The target is the DUF6907 domain-containing protein from Streptomyces.

Target sequence: MSTLLPSPVSVSASSVTAGVAPRLVPASIGRPGNVQTVWIQCPSWCHVDHAEVREVAVEDITHYGPGGGLQVPDMGDDSTAVHEWYVNLTADPASSDPRMRAAHLVVADGASANDAHLTDEQAEELADELERMAADVRAALAVCRAANAVSPLKVARA

Starting binder: DLFEDILEIFKLVFRAYGRLDFNAFKRKVLREFPDEMTDEEIEEVFERIRREYYYYFRDRRFFR

Predicted starting complex, target first:
């Protein structure tokens, strides 16, 4: 009891989470009319159905997982986003860079090739900056609302 | 037709990855239709679909 840990190789119910162990899953590889099923290691956090999302080459397989996104509409037309921004967990198993093969966060606007792949330290800094930005937006909104409010002093002088 | 095929690729990539992903979309278009579109045309059609189908993606589950 003192220092006995659960077995490090145990996948008992107490240690099992969907995000811990990779699994062997089918992937569809090839061109239409010549598709083969290949079994690949897929992290439990990946929600890509690799059998459905057919890639031409196994090197094209990418893992995508949890994250968040925002879309910013314009007051003139709230049916479209003016700005988009996404952060999610990813891994590229065919990359020559071990940091890209490992699980890490990627930041993307979704509309361009300008993805940013972050170290854990950079991702922590991003989370801090996003919290700061949220506070700044709320503070600016408070000023905006005060400016638009009819004050009793303004009403009294009219 | 080609636009409908491209639209289906866009929807597939969005559903598979849970977000808009131009790089994945472009790679898949180039692999499926290697001599049909220039890089500039791929960028233009992606932006067109993103604008015209925003409501489809705005209320869909992202990263859930």
């Amino acid at each position: 009891m003192s220092t006995l840990l659960p077995s490090p190789v145990s996948v008992s119910a107490s240690s099992v989470t969907a995000g811990v162990a990779p699994r062997l899953v089918p992937a569809s590889i090839g061109r239409p009319g010549n598709v083969q099923t290949v079994w690949i290691q897929c992290p439990s956090w990946c929600h890509v159905d690799h059998a459905e999302v057919r890639e031409v080459a196994v090197e094209d397989i990418t893992h995508y997982g949890p994250g968040g996104g925002l879309q910013v509409p314009d007051m003139g037309d709230d049916s479209t986003a003016v700005h988009e921004w996404y952060v999610n967990l990813t891994a590229d198993p065919a990359s020559s860079d071990p940091r890209m093969r490992a699980a890490h966060l990627v930041v993307a606007d979704g509309a361009s090739a300008n993805d940013a792949h972050l170290t854990d330290e950079q991702a922590e800094e991003l989370a801090d900056e996003l919290e700061r930005m949220a506070a700044d937006v709320r503070a600016a909104l408070a000023v905006c609302r005060a400016a638009n409010a009819v004050s009793p002093l303004k009403v009294a002088r009219a | 037709d080609l636009f409908e095929d491209i639209l289906e690729i866009f929807k597939l990539v969005f559903r598979a990855y849970g977000r808009l992903d131009f790089n994945a979309f472009k790679r898949k278009v180039l692999r499926e239709f290697p001599d049909e579109m220039t890089d500039e045309e791929i960028e233009e059609v992606f932006e067109r679909i993103r604008r015209e189908y925003y409501y489809y993606f705005r209320d869909r589950r992202f990263f859930r």

All structures and binding effects here are computed, not measured, and may be mistaken.

## Round 1: R58Y/F62M

Binder Arg58, in helix 3, grazes target Asp78, while Phe62, in the tail, rests on target Tyr86. Predicted binding is about unchanged, and the starting design remains the incumbent. Both new side chains meet target Gln71, and Tyr58 hydrogen-bonds to target Tyr86, perhaps offsetting the lost ring packing.

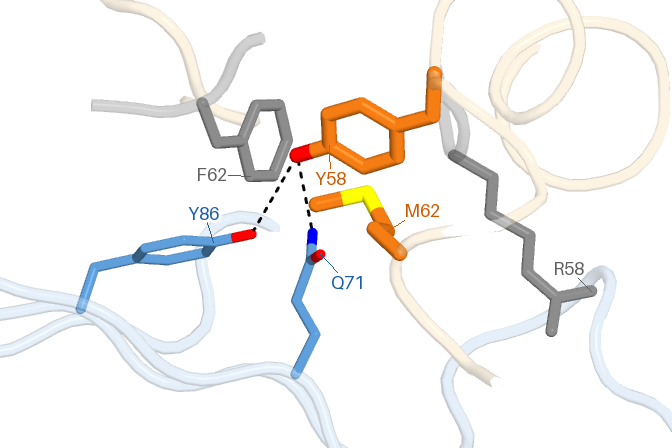
R58Y/F62M near target Gln71 and Tyr86 (blue), with the old side chains (gray) overlaid on the new pose (orange side chains). Throughout, dashed lines are the polar contacts of just the one model drawn; a bond that most other predictions lack is treated as absent in the text.

## Round 2: R27N/K28W/R31M

In binder helix 2, Arg27 and Arg31 form salt bridges with target Glu55 and Asp60, respectively, and Lys28 hydrogen-bonds to the backbone of target Arg54. The variant ranks worse and is dropped. It has no reliable pose, but removing three positive charges beside an acidic patch is a plausible cause.

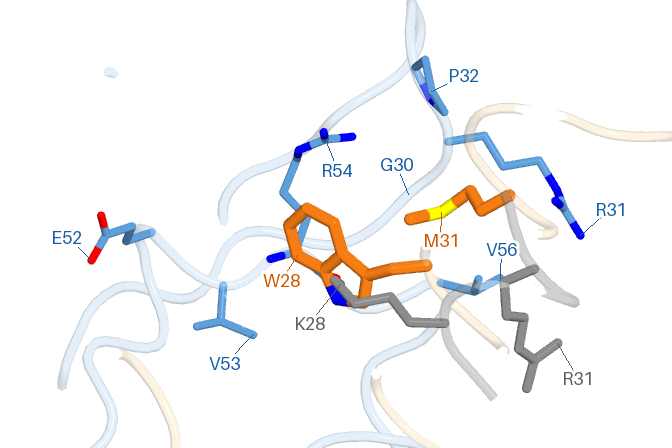
K28W and R31M near target Arg31, Val53, Arg54 and Val56.

## Round 3: Y17D/F22L

Binder Tyr17 lies against target Val48 and Tyr64 and hydrogen-bonds to Glu55. Binder Phe22 covers target Ala111 and Ser112 and shares a backbone hydrogen bond with Gly110. The predicted effect is negative, so the incumbent stays. The pose is uncertain; aspartate may be repelled by target Glu55, or leucine may cover the loop less well.

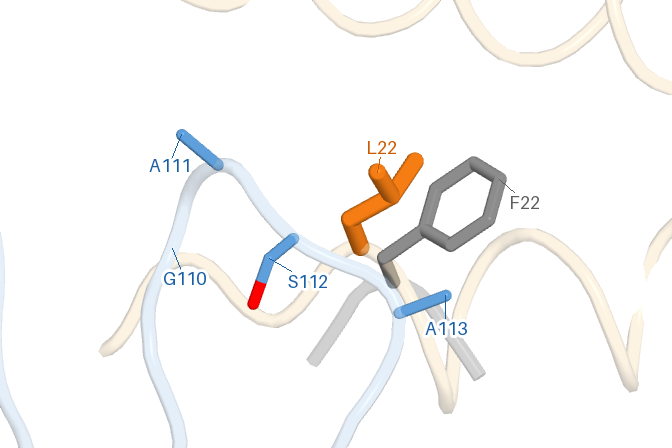
F22L beside target residues Gly110 to Ala113.

## Round 4: R19Y/R61N/F62R

Binder loop residues Arg19 and Phe62 both touch target Tyr86, and Arg19 hydrogen-bonds to target Asn88. Binder Arg61 has no steady partner. Predicted binding is stronger, and this design becomes the incumbent. Tyr19 now packs against target Tyr86, Asn61 hydrogen-bonds to it, and Arg62 reaches target His47. An exposed tyrosine plausibly welcomes both an aromatic and a polar neighbor, though no single replacement can take the credit.

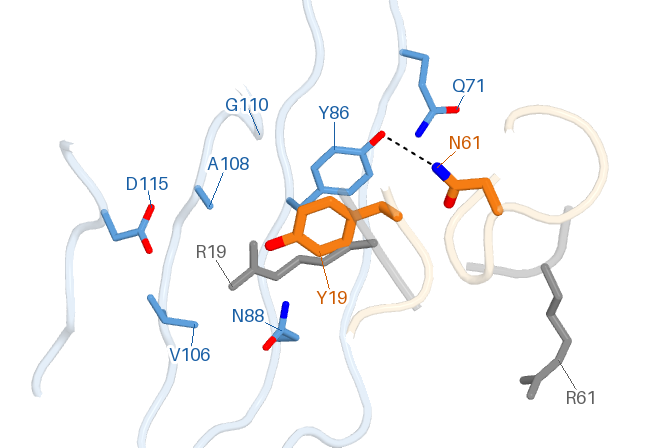
R19Y and R61N around target Tyr86, Asn88 and Ala108.

## Round 5: Y19G/R31K

Binder Tyr19 sits on target Tyr86, while binder Arg31 lies over target Val56 and pairs with Glu59 and Asp60. By the model, the variant is far less likely to bind, and it is discarded. No dependable pose emerges. Glycine gives up all side-chain packing, and lysine, though positive, may span two carboxylates less well than arginine.

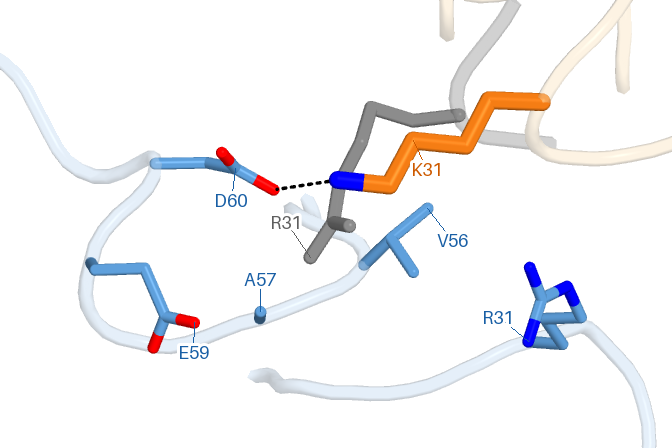
R31K near target Val56, Glu59 and Asp60.

## Round 6: L20V/E32Q/F63I

Binder Leu20 brushes target Gly110, and Glu32 makes a salt bridge with target Arg54. Binder Phe63 lies across target Gly67, Gly68, Tyr86 and Asn88. The result ranks far worse and is set aside. With the pose unresolved, the suspects include a neutralized charge and a lost ring: glycines leave a flat strand surface that should suit phenylalanine better than branched isoleucine.

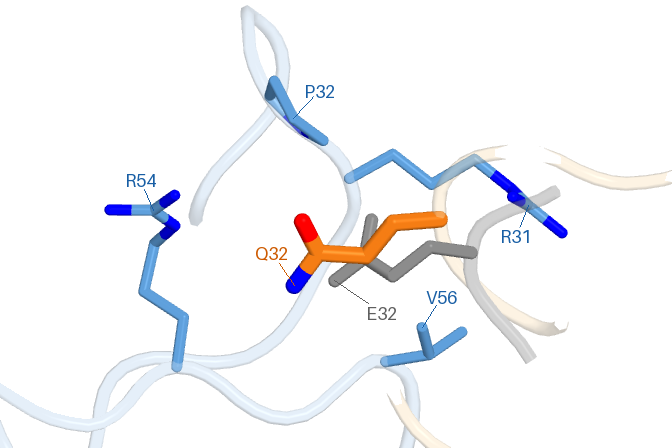
E32Q near target Arg31, Arg54 and Val56.

## Round 7: R15E/Y19L/F63V

Binder Arg15, in helix 1, pairs with target Glu52 and touches Val53; binder Tyr19 and Phe63 both contact target Tyr86. Predicted binding is much weaker, leaving the incumbent in place. The model finds no convincing arrangement. Glu15 would face a like charge, and two rings disappear, so several causes are possible.

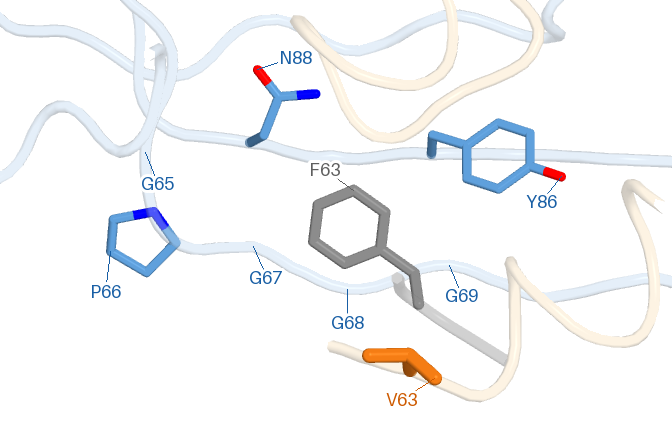
F63V laid onto the earlier pose, near target Gly67, Gly68, Tyr86 and Asn88.

## Round 8: R15K/R27K

Binder Arg15 forms its salt bridge with target Glu52, whereas Arg27 has no lasting contact in the incumbent. The pair ranks better and is carried forward. Lys15 keeps the salt bridge, Lys27 skims target Asp60, and binder Tyr55 gains contact with target Thr80. Both replacements preserve the charge facing acidic target residues, but the contacts do not clearly explain the gain.

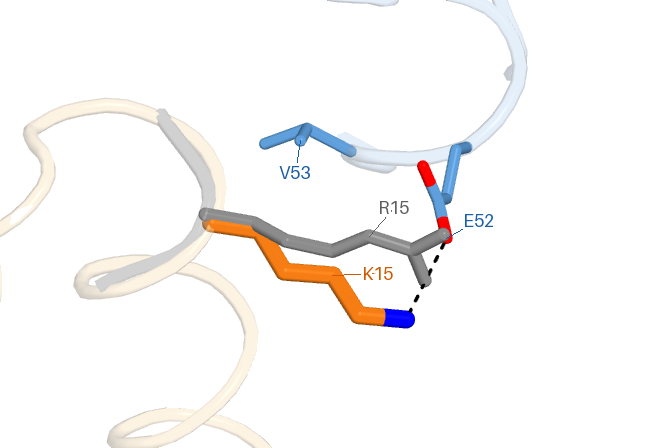
R15K beside target Glu52 and Val53.

## Round 9: L20A/N23S

Binder Leu20 has only a glancing contact with target Gly110. Binder Asn23, in helix 2, touches target Ala113 and hydrogen-bonds to Asp115 and the Ser112 backbone. The model rates the variant less likely to bind, and it is not kept. Ser23 retains both hydrogen bonds without the Ala113 contact, and Ala20 still grazes Gly110. Farther away, binder Arg31 loses its salt bridge to target Glu59 and binder Asn61 its bond to target Tyr86, suggesting a subtle shift in seating.

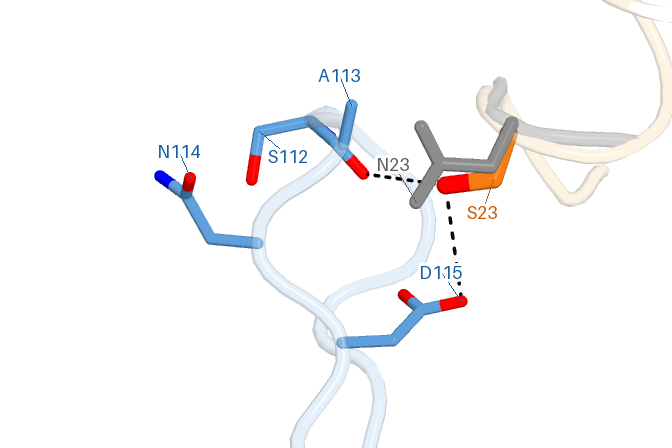
N23S beside target Ser112, Ala113 and Asp115.

## Round 10: Y19Q/R31Y

Binder Tyr19 packs against target Tyr86 and hydrogen-bonds to Asn88; binder Arg31 bridges target Glu59 and Asp60. The predicted effect is strongly negative, and the incumbent holds. Although the pose is uncertain, glutamine probably offers less packing surface, and tyrosine cannot supply the salt bridges.

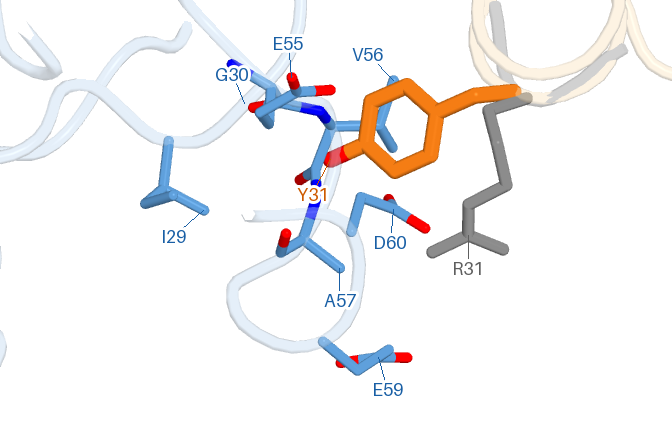
R31Y laid onto the earlier pose, near target Val56, Glu59 and Asp60.

## Round 11: Y19T/R50V/R62L

Binder Tyr19 engages target Tyr86 and Asn88, and Arg50, in helix 3, pairs with target Glu84. Binder Arg62 hydrogen-bonds to target His47 and the Gly65 backbone. This combination ranks far worse and is rejected, with no trustworthy pose. Threonine may be too short, and neither valine nor leucine can make arginine's polar contacts.

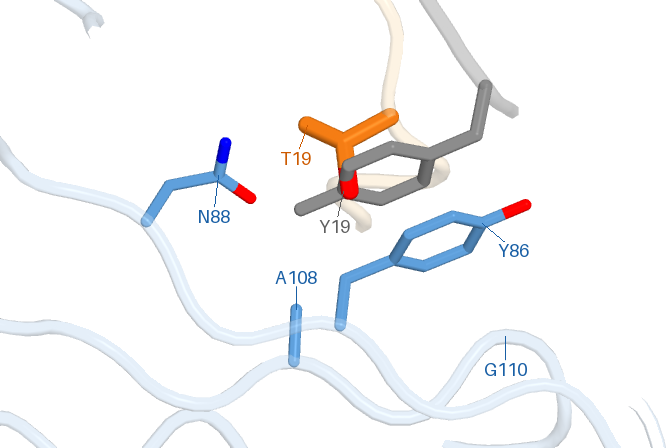
Y19T near target Tyr86, Asn88, Ala108 and Gly110.

## Round 12: R50L/Y54L/F63L

Binder Arg50 pairs with target Glu84, while Tyr54 touches target Thr80 and hydrogen-bonds to the Ala81 backbone. Binder Phe63 covers target Gly67 to Gly69, Tyr86 and Asn88. Predicted binding is far weaker, so nothing is retained. The pose is unresolved, but leucine provides no charge, hydroxyl or flat face, and hydrophobicity alone seems insufficient.

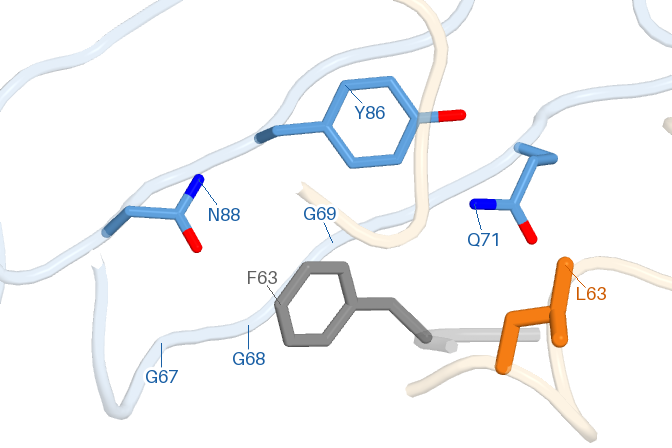
F63L laid onto the earlier pose, near target Gly67 to Gly69 and Tyr86.

## Round 13: A16Q/K28L

Binder Ala16 nestles against target Val48 and Val53, with a backbone hydrogen bond to His47. Binder Lys28 engages target Glu55 and the Arg54 backbone. The variant is much less likely to bind, by the model, and is dropped. No clear pose results. Glutamine may crowd the valines, while leucine forfeits a salt bridge.

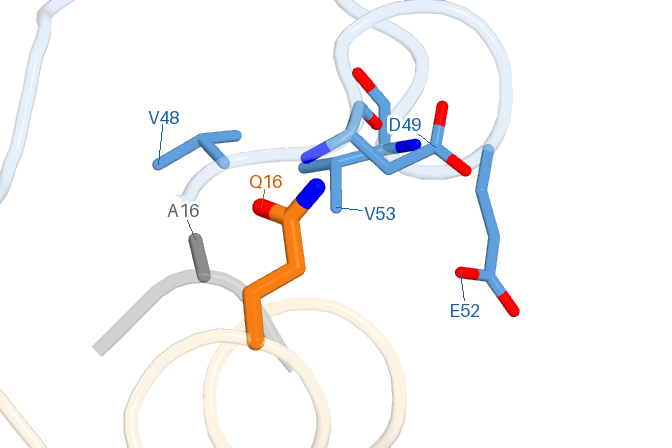
A16Q laid onto the earlier pose, near target Val48 and Val53.

## Round 14: N61T/F63V

Binder Asn61 hydrogen-bonds to target Tyr86, which binder Phe63 also touches as it covers the glycine-rich strand. The predicted effect is large and negative; the incumbent stands. The model cannot place the variant reliably. Threonine may fall short of Tyr86, and the result again fits a need for a ring at binder position 63, though that replacement is never tested alone.

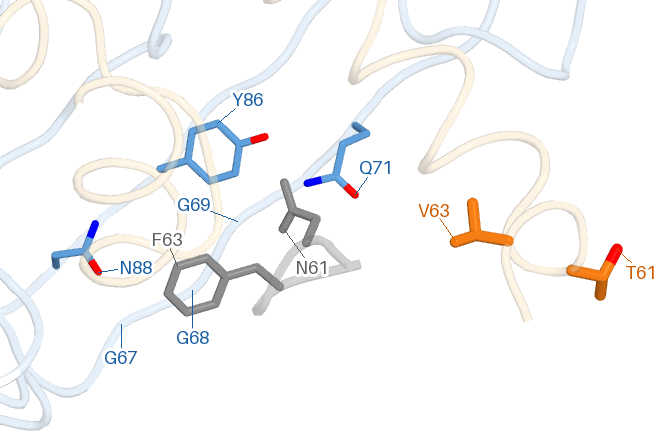
N61T/F63V laid onto the earlier pose, near target Gly68, Tyr86 and Asn88.

## Round 15: L20F/K27R/F46W

All three binder residues make only marginal contact: Leu20 with target Gly110, Lys27 with Asp60, and Phe46 with Gly110 and Ala111. The design ranks far worse and is discarded. Phe20 reaches target Glu84, Arg27 packs against Asp60, and Trp46 hydrogen-bonds to the Gly110 backbone. However, binder Phe22 loses its own backbone bond to Gly110, suggesting that the added bulk disturbs the fit along this target loop.

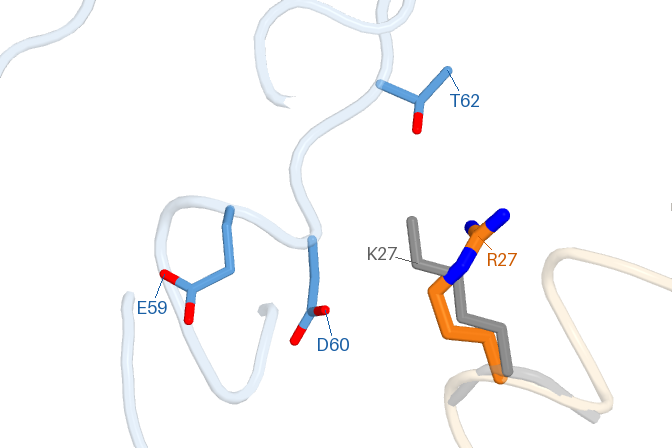
K27R near target Glu59, Asp60 and Thr62.

## Round 16: Y17A/N23S

Binder Tyr17 packs against and hydrogen-bonds to target Tyr64, while Asn23 contacts target Ser112, Ala113 and Asp115. Predicted binding is far stronger, and the variant becomes the incumbent. Ala17 only brushes target Tyr64 and Asn88, but binder Ala16 now reaches Tyr64, and Ser23 keeps both hydrogen bonds. Removing the ring may let helix 1 settle closer. N23S also appears in the weaker round 9 variant, which points toward Y17A without isolating it.

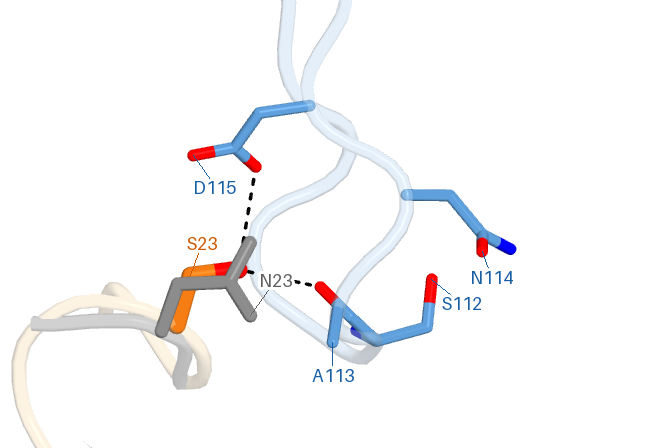
N23S next to target Ser112, Ala113 and Asp115.

## What the predictions favor

The best design combines rounds 4, 8 and 16 and ranks far better than the start.

Final binder: DLFEDILEIFKLVFKAAGYLDFSAFKKKVLREFPDEMTDEEIEEVFERIRREYYYYFRDRNRFR

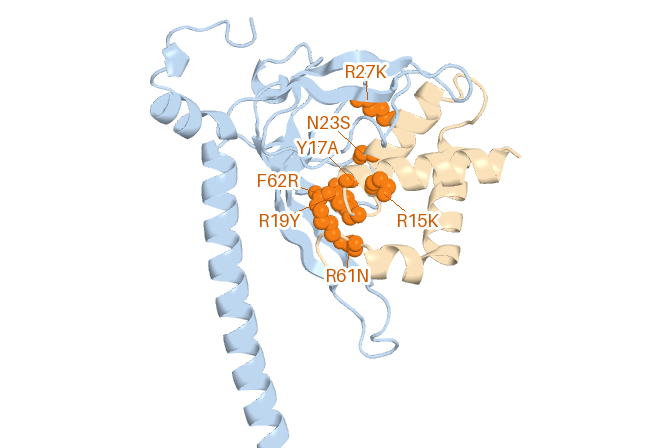
The final complex, with the target pale blue, the binder pale orange and side chains that differ from the start as orange spheres.

The predictions favor charge matching along one side of the interface. Binder Lys15, Lys28 and Arg31 face target Glu52, Glu55 and the Glu59/Asp60 pair, respectively, while binder Glu32 answers target Arg54. Elsewhere, binder Arg50 pairs with target Glu84.

Flat target surfaces appear to want rings: binder Tyr19 and Phe63 around target Tyr86 and the glycine-rich strand, and binder Phe22 along target Gly110 to Ala113. Small residues suit binder positions 16 and 17, near target Val48, Val53 and Tyr64. Hydrogen-bonding side chains complete the fit, with binder Ser23 at target Asp115, Tyr54 at the Ala81 backbone, Asn61 at Tyr86 and Arg62 at His47.

The predictions disfavor removing the paired charges, trading the rings at binder positions 19 and 63 for smaller side chains, enlarging Ala16, and adding bulk beside target Gly110. Because every round combines replacements, each of these preferences remains an inference.